# Swaps in an antibody Fv against FK506-binding protein 1

Target, FK506-binding protein 1: MGVTVENISAGDGKTFPQPGDSVTIHYVGTLLDGSKFDSSRDRGTPFVCRIGQGQVIRGWDEGVPQLSIGQKANLICTPDYAYGARGFPPVIPPNSTLKFEVELLKIN

Starting Fv: VH: QVQLVQSGAEVKKPGASVKVSCKAFGYTSTNYAMHWVRQAPGQGLEWVGWISMNKPETRYAQKFQGRVTMTRDTSISTAYMELSRLRSDDTAVYYCARVNNVVSLEGLAYWGQGTMVTVSS VL: DIQMTQSPSSVSASVGDRVTIACQASQSISSYLNWYQQRPGKAPQLLIYKASILASGVPSRFSGSGSGTDFTLTINSLQPEDFATYYCQQDYSEPWTFGGGTKLEIK

Predicted starting complex, target first:
């Protein structure tokens, strides 16, 4: 409920982000119909943020700490863990479930 | 990093039109909107609307409906805002701006340098 | 439309002072409130988003608080570069709207 983590490939299984950690992530974001709305891979530069502090959508704040370094996974975020009824027009329609293929590259 | 570079200042007479451009550098155009915000001399900031850079979709504040047209040329990563039937109270600096990315909850993180549009008789 | 009311419209202060700027929304905007700094002749720059989170590169002397309708920007220990105009802005619903601005001047 909220965010579902579907493993794609294993990380180290030992090193997990803690609240306040800086994480470095590659991601590809899609709507449920498969249409891509954003990608750090297309930019060629990983995304860096502090996790667990509200800098990113709730689905990431709760989903990313479940990944170990090197892990690739899908984060499937329900609307209330993403942009809810508000959406983020025009990119994210109201009440959208978002899917992120994420790769956790680095912690701190 | 994204950099937004706008066209130069314009002087227009009442009743004319102006078209301001905003070219994005440093990030390949993807799913985002370019916002336009204006600021009359000595005044605050006023949201004009946005244009989607990958879909034929726009949103204009009601005040500008019927006078503003936003377009884009994705092959050169450029957005345009055209304002018609200009009045003296349209004199303002016009900014383009955009959010960082969808994952981040940031507001308008990137701003162009602004384009002064002066409407005088 | 959601109206954003800033106060004060201007404030005079000295380097080293602590300044507080208020912003009130005409209806609840949850925490969807951004603060921008605008130096004379320059474009606005994002300072704070989601009411309380510092944008990248913003000094820790800036802080934001609030939710619902009442929000505050605080600048601790003012520096010469902080003399500018500050705008709040809601991105809860369209049209996005800005406060009228607070001009911070050197005393």
């Amino acid at each position: 409920m909220g965010v579902t983590v579907e493993n794609i490939s294993a990380g180290d299984g030992k090193t997990f982000p803690q609240p306040g950690d800086s994480v470095t992530i590659h991601y590809v974001g899609t709507l449920l119909d498969g249409s891509k709305f954003d990608s750090s891979r297309d930019r060629g530069t990983p995304f860096v943020c502090r996790i667990g502090q509200g800098q990113v959508i709730r689905g990431w704040d709760e989903g990313v700490p479940q990944l170990s370094i090197g892990q690739k996974a899908n984060l499937i975020c329900t609307p209330d863990y993403a942009y809810g009824a508000r959406g983020f027009p025009p990119v994210i329609p109201p009440n959208s479930t978002l899917k992120f293929e994420v790769e956790l590259l680095k912690i701190n | 990093q994204v950099q937004l570079v706008q066209s130069g200042a314009e002087v227009k007479k009442p009743g004319a039109s102006v078209k301001v451009s905003c070219k994005a550098f440093g990030y390949t155009s993807t799913n985002y909107a370019m916002h336009w915000v204006r600021q009359a001399p000595g005044q605050g900031l006023e949201w004009v609307g946005w244009i989607s850079m990958n879909k034929p979709e726009t949103r204009y504040a009601q005040k500008f409906q019927g006078r503003v047209t936003m377009t884009r040329d994705t092959s050169i990563s450029t957005a345009y805002m055209e304002l018609s039937r200009l009045r003296s109270d349209d004199t303002a600096v016009y900014y383009c701006a955009r959010v960082n990315n969808v994952v981040s909850l940031e507001g308008l993180a990137y701003w162009g340098q602004g384009t002064m549009v002066t409407v005088s008789s | 439309d959601i109206q954003m009311t800033q106060s004060p419209s201007s404030v005079s202060a000295s380097v080293g002072d602590r300044v507080t700027i208020a912003c009130q929304a005409s209806q609840s905007i949850s925490s969807y409130l951004n603060w921008y700094q605008q130096r004379p002749g320059k474009a606005p720059q994002l300072l704070i988003y989601k009411a309380s989170i510092l944008a990248s590169g913003v000094p820790s002397r800036f802080s934001g608080s609030g939710s619902g309708t009442d929000f505050t920007l605080t600048i601790n220990s003012l520096q010469p570069e902080d003399f500018a105009t500050y705008y709040c802005q809601q991105d809860y619903s369209e049209p996005w709207t800005f406060g009228g601005g607070t001009k911070l001047e050197i005393k």

All structures and binding effects here are computed predictions, not experimental measurements.

## Candidate 1: H:p.Lys55Phe and H:p.Leu105Thr

Both swaps are in the heavy chain (H: and L: mark the binder's chains, each numbered sequentially; target residues have no prefix). H:Lys55 in CDR-H2 grazes Pro90. H:Leu105 in CDR-H3 lies against Gln55, Val56, Ile57 and Tyr83, and shares a backbone hydrogen bond with Gln55.

Carrying these swaps, the Fv is predicted to bind far more weakly than the starting design, which remains the baseline. No reliable pose emerges. Putting polar threonine against a largely hydrophobic patch may be costly, but neither swap is tested alone.

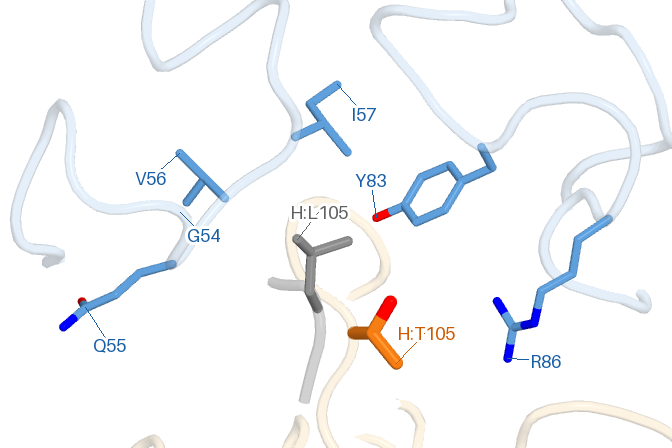
H:p.Leu105Thr near Gln55, Val56, Ile57 and Tyr83, with the old side chain gray, the new one orange and target residues blue. The close-ups each come from a single predicted structure, whose polar contacts are dashed; the text goes by what most predictions agree on, which may be fewer bonds.

## Candidate 2: H:p.Val99Ala, H:p.Val102Glu, L:p.Tyr32Ala and L:p.Asp91Pro

In CDR-H3, H:Val99 touches Phe88, while H:Val102 nestles among Phe37, Tyr83, Phe88, Val91 and Ile92, its backbone hydrogen-bonding to Asp38 and Tyr83. Arg86 rests against L:Tyr32 in CDR-L1 and hydrogen-bonds to the backbone of L:Asp91 in CDR-L3.

Under these swaps, predicted binding is far worse, and the baseline stays. The new pose is too uncertain to interpret. Burying glutamate's charge among hydrophobic residues is a plausible cause, though any of the swaps could contribute.

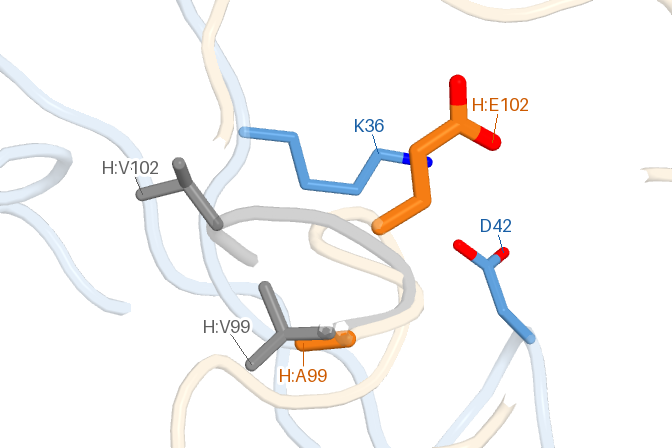
H:p.Val102Glu and H:p.Val99Ala with Lys36 and Asp42, the old binder overlaid on the new pose.

## Candidate 3: H:p.Asn31Phe, H:p.Asn100Ser, L:p.Ala55Leu and L:p.Trp96Leu

H:Asn31 in CDR-H1 touches Phe37 and hydrogen-bonds to the Lys36 backbone. H:Asn100 (CDR-H3), L:Ala55 (CDR-L2) and L:Trp96 (CDR-L3) make no lasting target contact.

The prediction classes this mutant as roughly affinity-neutral, and it is not kept. H:Phe31 packs against Lys36 and Phe37, while the other new residues find no consistent partner. H:Val103 gains Phe47, but H:Leu105 loses its packing and hydrogen bond with Gln55. Gains and losses may cancel.

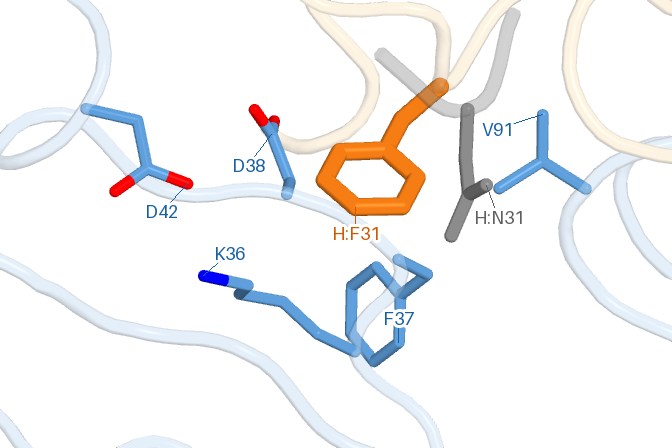
H:p.Asn31Phe with Lys36, Phe37 and neighboring target residues.

## Candidate 4: L:p.Glu94Leu

L:Glu94, in CDR-L3, only brushes Pro89.

With leucine here, the Fv is expected to be a weaker binder than the baseline, so glutamate stays. L:Leu94 does pack against Pro89, while H:Val102 gains packing with Asp38 and H:Val103 with Phe47. However, H:Val103 loses Val56 and L:Ile53 loses Gln55. The local gain may come at the price of a poorer fit elsewhere.

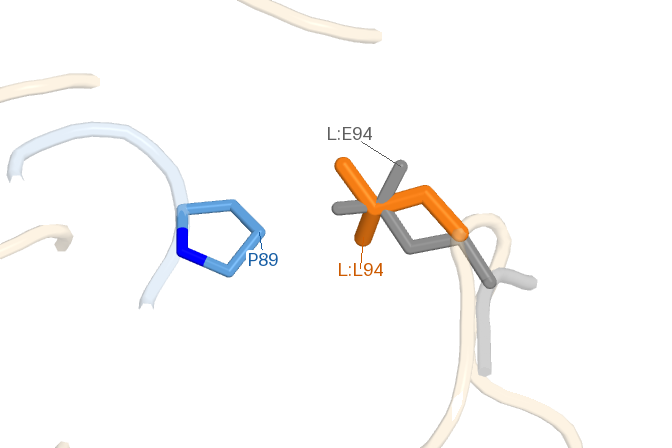
L:p.Glu94Leu beside Pro89.

## Candidate 5: H:p.Asn31Gly

This swap removes the side chain with which H:Asn31 meets Phe37 and hydrogen-bonds to the Lys36 backbone.

Modelled binding is essentially unaffected, and the baseline stands. H:Gly31 merely skims Phe37 and Val91. The asparagine's hydrogen bond seems to be worth little, perhaps because water can replace it.

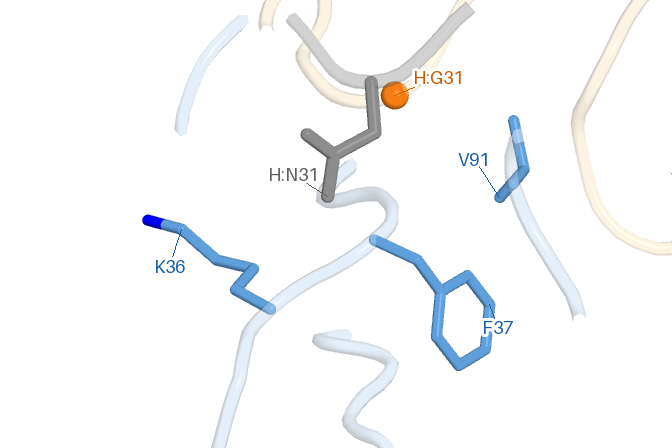
H:p.Asn31Gly with Lys36, Phe37 and Val91.

## Candidate 6: L:p.Tyr49Thr

L:Tyr49 is a framework residue that leans on target Gln55.

This mutant is predicted to be about affinity-neutral and is set aside. The shorter L:Thr49 has no persistent target contact, suggesting that the tyrosine's packing contributes little.

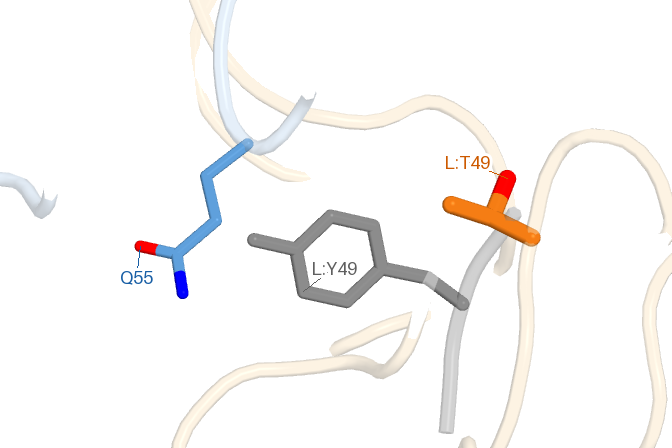
L:p.Tyr49Thr beside target Gln55.

## Candidate 7: H:p.Asn101Gly and L:p.Ser30Gly

H:Asn101 in CDR-H3 rests on Phe47, whereas L:Ser30 in CDR-L1 has no regular partner on the target.

Carrying both glycines, the Fv is expected to bind much like the baseline, which is retained. H:Gly101 only grazes Asp38, L:Gly30 stays unengaged, and H:Leu105 stops packing against Gln55. Neither removed side chain appears essential.

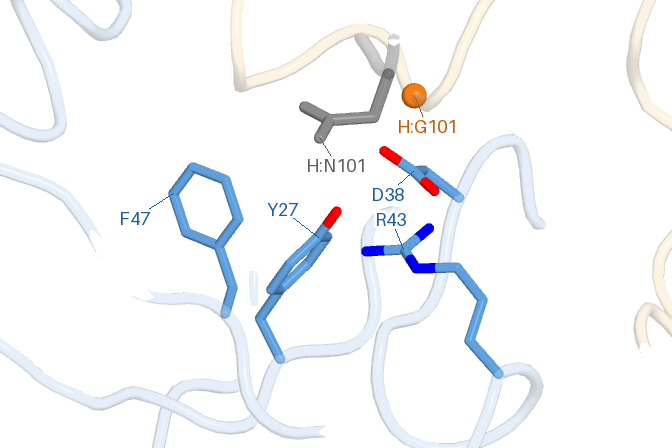
H:p.Asn101Gly with target Tyr27, Asp38, Arg43 and Phe47.

## Candidate 8: H:p.Thr30Lys, H:p.Ala33Phe, H:p.Val103Tyr and L:p.Asp91Tyr

In CDR-H1, H:Thr30 makes no lasting contact and H:Ala33 touches Pro90. H:Val103 in CDR-H3 sits in a pocket of target Tyr27, Val56, Trp60 and Phe100, with a backbone-to-backbone hydrogen bond to Ile57. The L:Asp91 backbone bonds to Arg86.

Under these swaps, computed binding is far worse, and none is kept. The Fv cannot be placed with confidence. Tyrosine may overfill the pocket, or phenylalanine may crowd Pro90, but the effects cannot be separated.

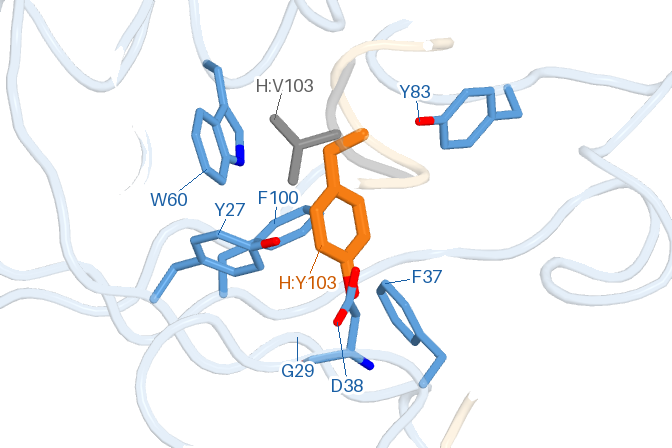
H:p.Val103Tyr with target Tyr27, Phe37, Trp60, Tyr83 and Phe100.

## Candidate 9: H:p.Asn31Phe and H:p.Val102Pro

H:Asn31 meets Lys36 and Phe37. H:Val102 occupies the patch formed by Phe37, Tyr83, Phe88, Val91 and Ile92, with backbone hydrogen bonds to Asp38 and Tyr83.

The prediction classes this mutant as affinity-enhancing, and it becomes the baseline. H:Phe31 lies against Lys36 and Phe37. H:Pro102 packs with Phe37, Asp38 and Phe88 and keeps the bond to Tyr83, but, having no amide hydrogen, loses the one to Asp38. H:Val103 gains Phe47.

Proline may help by stiffening the loop. H:Phe31 also appears in the neutral candidate 3, which points toward the proline, although neither candidate isolates a swap.

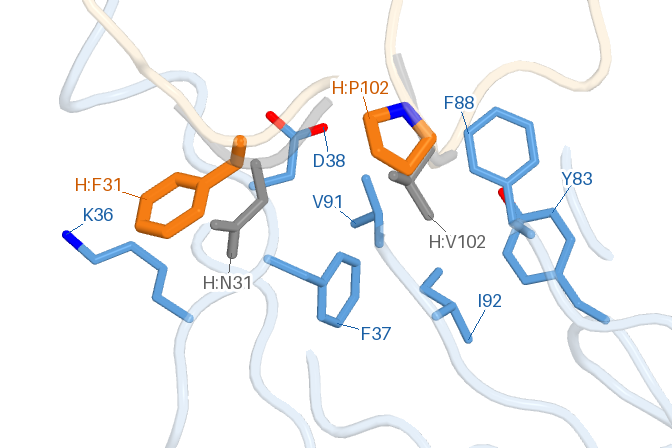
H:p.Val102Pro and H:p.Asn31Phe with Lys36, Phe37, Asp38, Tyr83 and Phe88.

## Candidate 10: H:p.Leu105Val

H:Leu105 covers Gln55, Val56, Ile57 and Tyr83, and its backbone hydrogen-bonds to that of Gln55.

Carrying valine, the Fv is predicted to bind about as well as the baseline, and leucine stays. H:Val105 loses Tyr83 but preserves the rest, so a smaller hydrophobic residue seems sufficient. Since valine and threonine are similar in shape, candidate 1 more likely suffers from polarity or from H:p.Lys55Phe than from lost bulk.

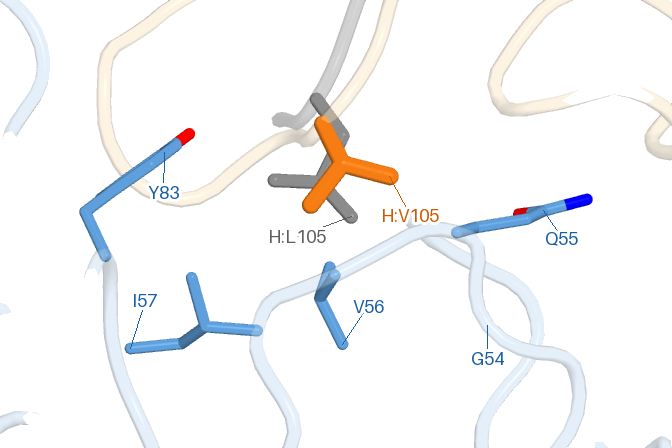
H:p.Leu105Val with Gln55, Val56, Ile57 and Tyr83.

## Candidate 11: H:p.Pro102Met

H:Pro102 touches Phe37, Asp38 and Phe88, and its backbone hydrogen-bonds to Tyr83.

Under this swap, predicted binding is better, and methionine joins the baseline. H:Met102 keeps those contacts, reaches Val91 and Ile92, and restores the backbone bond to Asp38. Elsewhere, H:Ser104 gains Phe47 and L:Trp96 gains Phe88, while hydrogen bonds from H:Tyr27 to Arg43 and from H:Thr28 to the Asp42 backbone disappear.

A long, flexible, nonpolar side chain probably fills this patch well. Together with the recovered hydrogen bond, that seems to outweigh any rigidity proline offers.

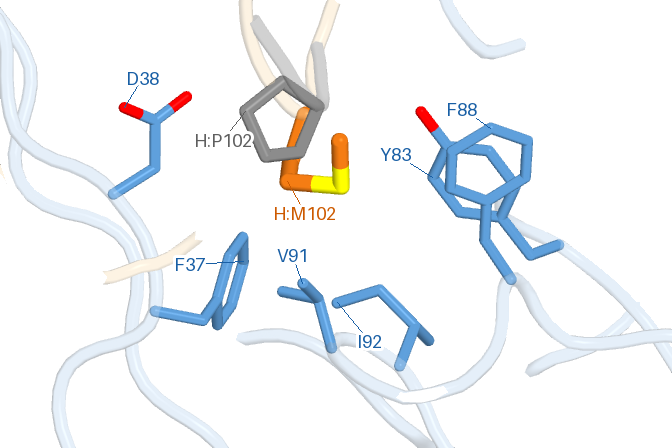
H:p.Pro102Met with Phe37, Asp38, Tyr83, Phe88, Val91 and Ile92.

## Candidate 12: H:p.Met102Val and L:p.Tyr92Asn

H:Met102 spans Phe37, Asp38, Phe88, Val91 and Ile92. In this baseline, L:Tyr92 in CDR-L3 only brushes Arg86.

This mutant is computed to be affinity-reducing and is dropped. H:Val102 retains methionine's partners and backbone bonds and adds packing with Tyr83. L:Asn92 still brushes Arg86, and L:Trp96 loses Phe88. These contacts explain little. Valine may fill the space less completely, but the light-chain swap could also matter.

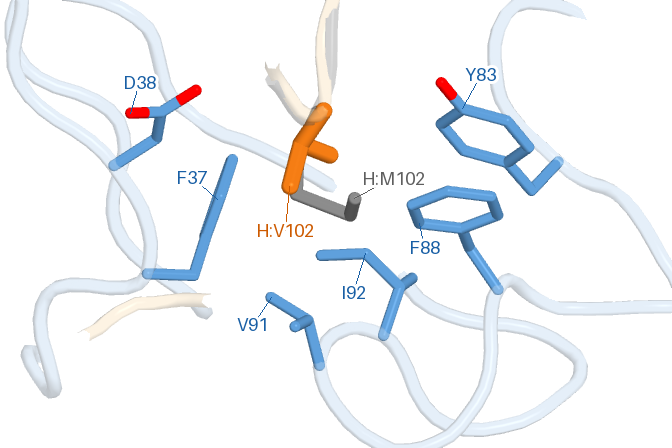
H:p.Met102Val with Phe37, Asp38, Tyr83, Phe88, Val91 and Ile92.

## Candidate 13: H:p.Asn100Pro

H:Asn100 lies in CDR-H3 and makes no consistent contact with the target.

Carrying proline here, the Fv is predicted to be a far stronger binder and becomes the baseline. H:Pro100 only grazes Arg43, so contacts do not account for the gain. Proline restricts the backbone and may hold the loop in a shape that presents H:Met102 and H:Val103 to the target. That would fit candidate 3, where serine offers no such restraint.

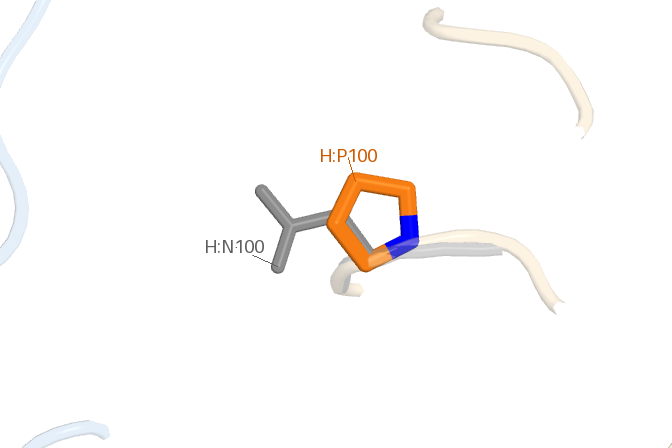
H:p.Asn100Pro, with no target residue near enough to be drawn.

## Candidate 14: H:p.Leu105Phe, H:p.Gly107Pro, L:p.Ala55Gln and L:p.Tyr92Asn

H:Leu105 now rests on Val56, Ile57 and Tyr83. H:Gly107 in CDR-H3 and L:Ala55 lack stable target contacts, and L:Tyr92 skims Arg86.

Under these swaps, modelled binding is better, and all are carried forward. H:Phe105 keeps leucine's partners, H:Pro107 grazes Phe88, L:Gln55 remains unengaged, and L:Asn92 skims Arg86. The H:Val103 backbone gains a hydrogen bond to Tyr83, while H:Trp50 loses Pro89 and H:Ser104 loses Phe47.

The aromatic ring may cover its patch more fully, and proline may further steady the loop, but no single swap can take the credit.

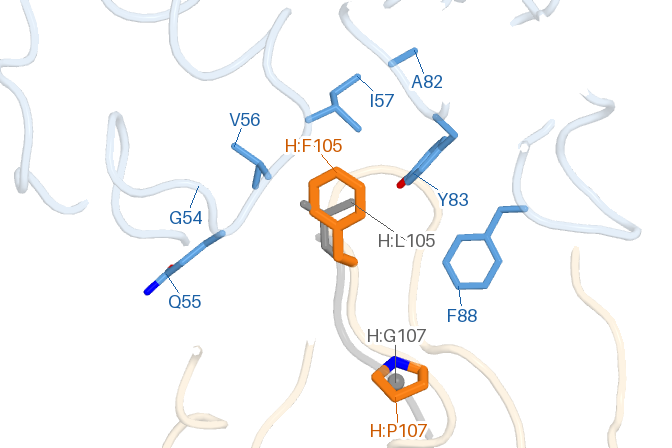
H:p.Leu105Phe and H:p.Gly107Pro with Val56, Ile57, Tyr83 and Phe88.

## Candidate 15: H:p.Tyr27Val, H:p.Pro100Met, H:p.Phe105Met and L:p.Asp91Glu

H:Tyr27 in CDR-H1 lies against Arg43, which H:Pro100 just reaches. H:Phe105 covers Val56, Ile57 and Tyr83. L:Asp91 holds Arg86 through a salt bridge and a backbone hydrogen bond.

The prediction classes this mutant as strongly affinity-reducing, so the baseline stands. H:Val27 loses Arg43, H:Met100 still grazes it, and H:Met105 retains only Val56. H:Val103 loses its bond to Tyr83, whereas L:Glu91 preserves the links to Arg86. Reduced packing and loss of the proline's restraint are likely causes, in unknown proportions.

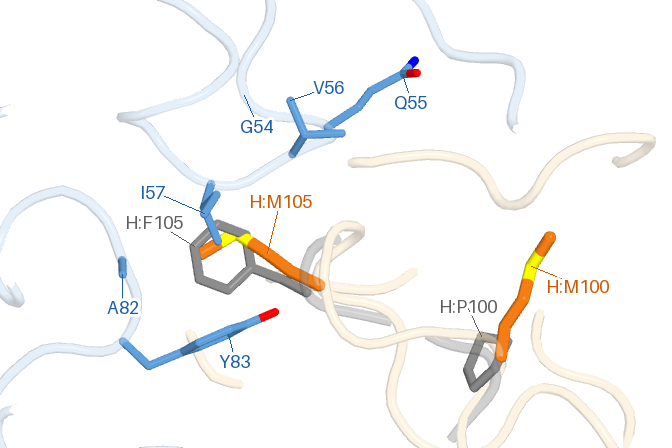
H:p.Phe105Met and H:p.Pro100Met with Gln55, Val56, Ile57 and Tyr83.

## The resulting Fv

Candidate 14 is the best design overall, with predicted binding far better than at the start. It carries H:p.Asn31Phe, H:p.Asn100Pro, H:p.Val102Met, H:p.Leu105Phe, H:p.Gly107Pro, L:p.Ala55Gln and L:p.Tyr92Asn.

Final Fv: VH: QVQLVQSGAEVKKPGASVKVSCKAFGYTSTFYAMHWVRQAPGQGLEWVGWISMNKPETRYAQKFQGRVTMTRDTSISTAYMELSRLRSDDTAVYYCARVPNMVSFEPLAYWGQGTMVTVSS VL: DIQMTQSPSSVSASVGDRVTIACQASQSISSYLNWYQQRPGKAPQLLIYKASILQSGVPSRFSGSGSGTDFTLTINSLQPEDFATYYCQQDNSEPWTFGGGTKLEIK

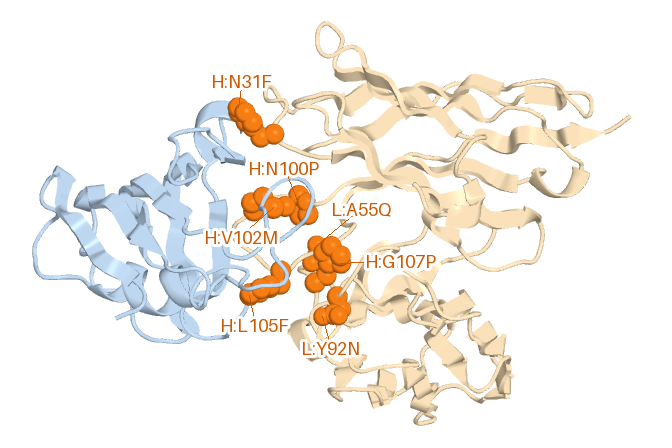
The final complex, with the target pale blue, the binder pale orange and side chains that differ from the start as orange spheres.

## What this target wants from a binder

The predictions favor a hydrophobic CDR-H3 whose backbone hydrogen-bonds to Asp38, Ile57 and Tyr83. Long, nonpolar H:Met102 suits the patch around Phe37 and Phe88, compact H:Val103 occupies the Trp60 pocket, and H:Phe105 covers Val56, Ile57 and Tyr83, at a position where leucine and valine also serve. The clearest single gain comes from H:Pro100, which probably shapes the loop.

Around this core, H:Ala33 and H:Trp50 meet Pro90, H:Val99 and L:Trp96 meet Phe88, and H:Tyr27 meets Arg43. Aromatic L:Tyr32 and acidic L:Asp91 hold Arg86. Positions H:31, H:101 and L:49 tolerate smaller residues with little predicted effect.

The predictions disfavor charge at H:102, a bulky ring at H:103, threonine or methionine at H:105, and removal of H:Pro100, although each of these swaps is seen only alongside others. Leucine at L:94 lowers predicted affinity on its own, so an added hydrophobic contact should be judged by the fit of the whole interface.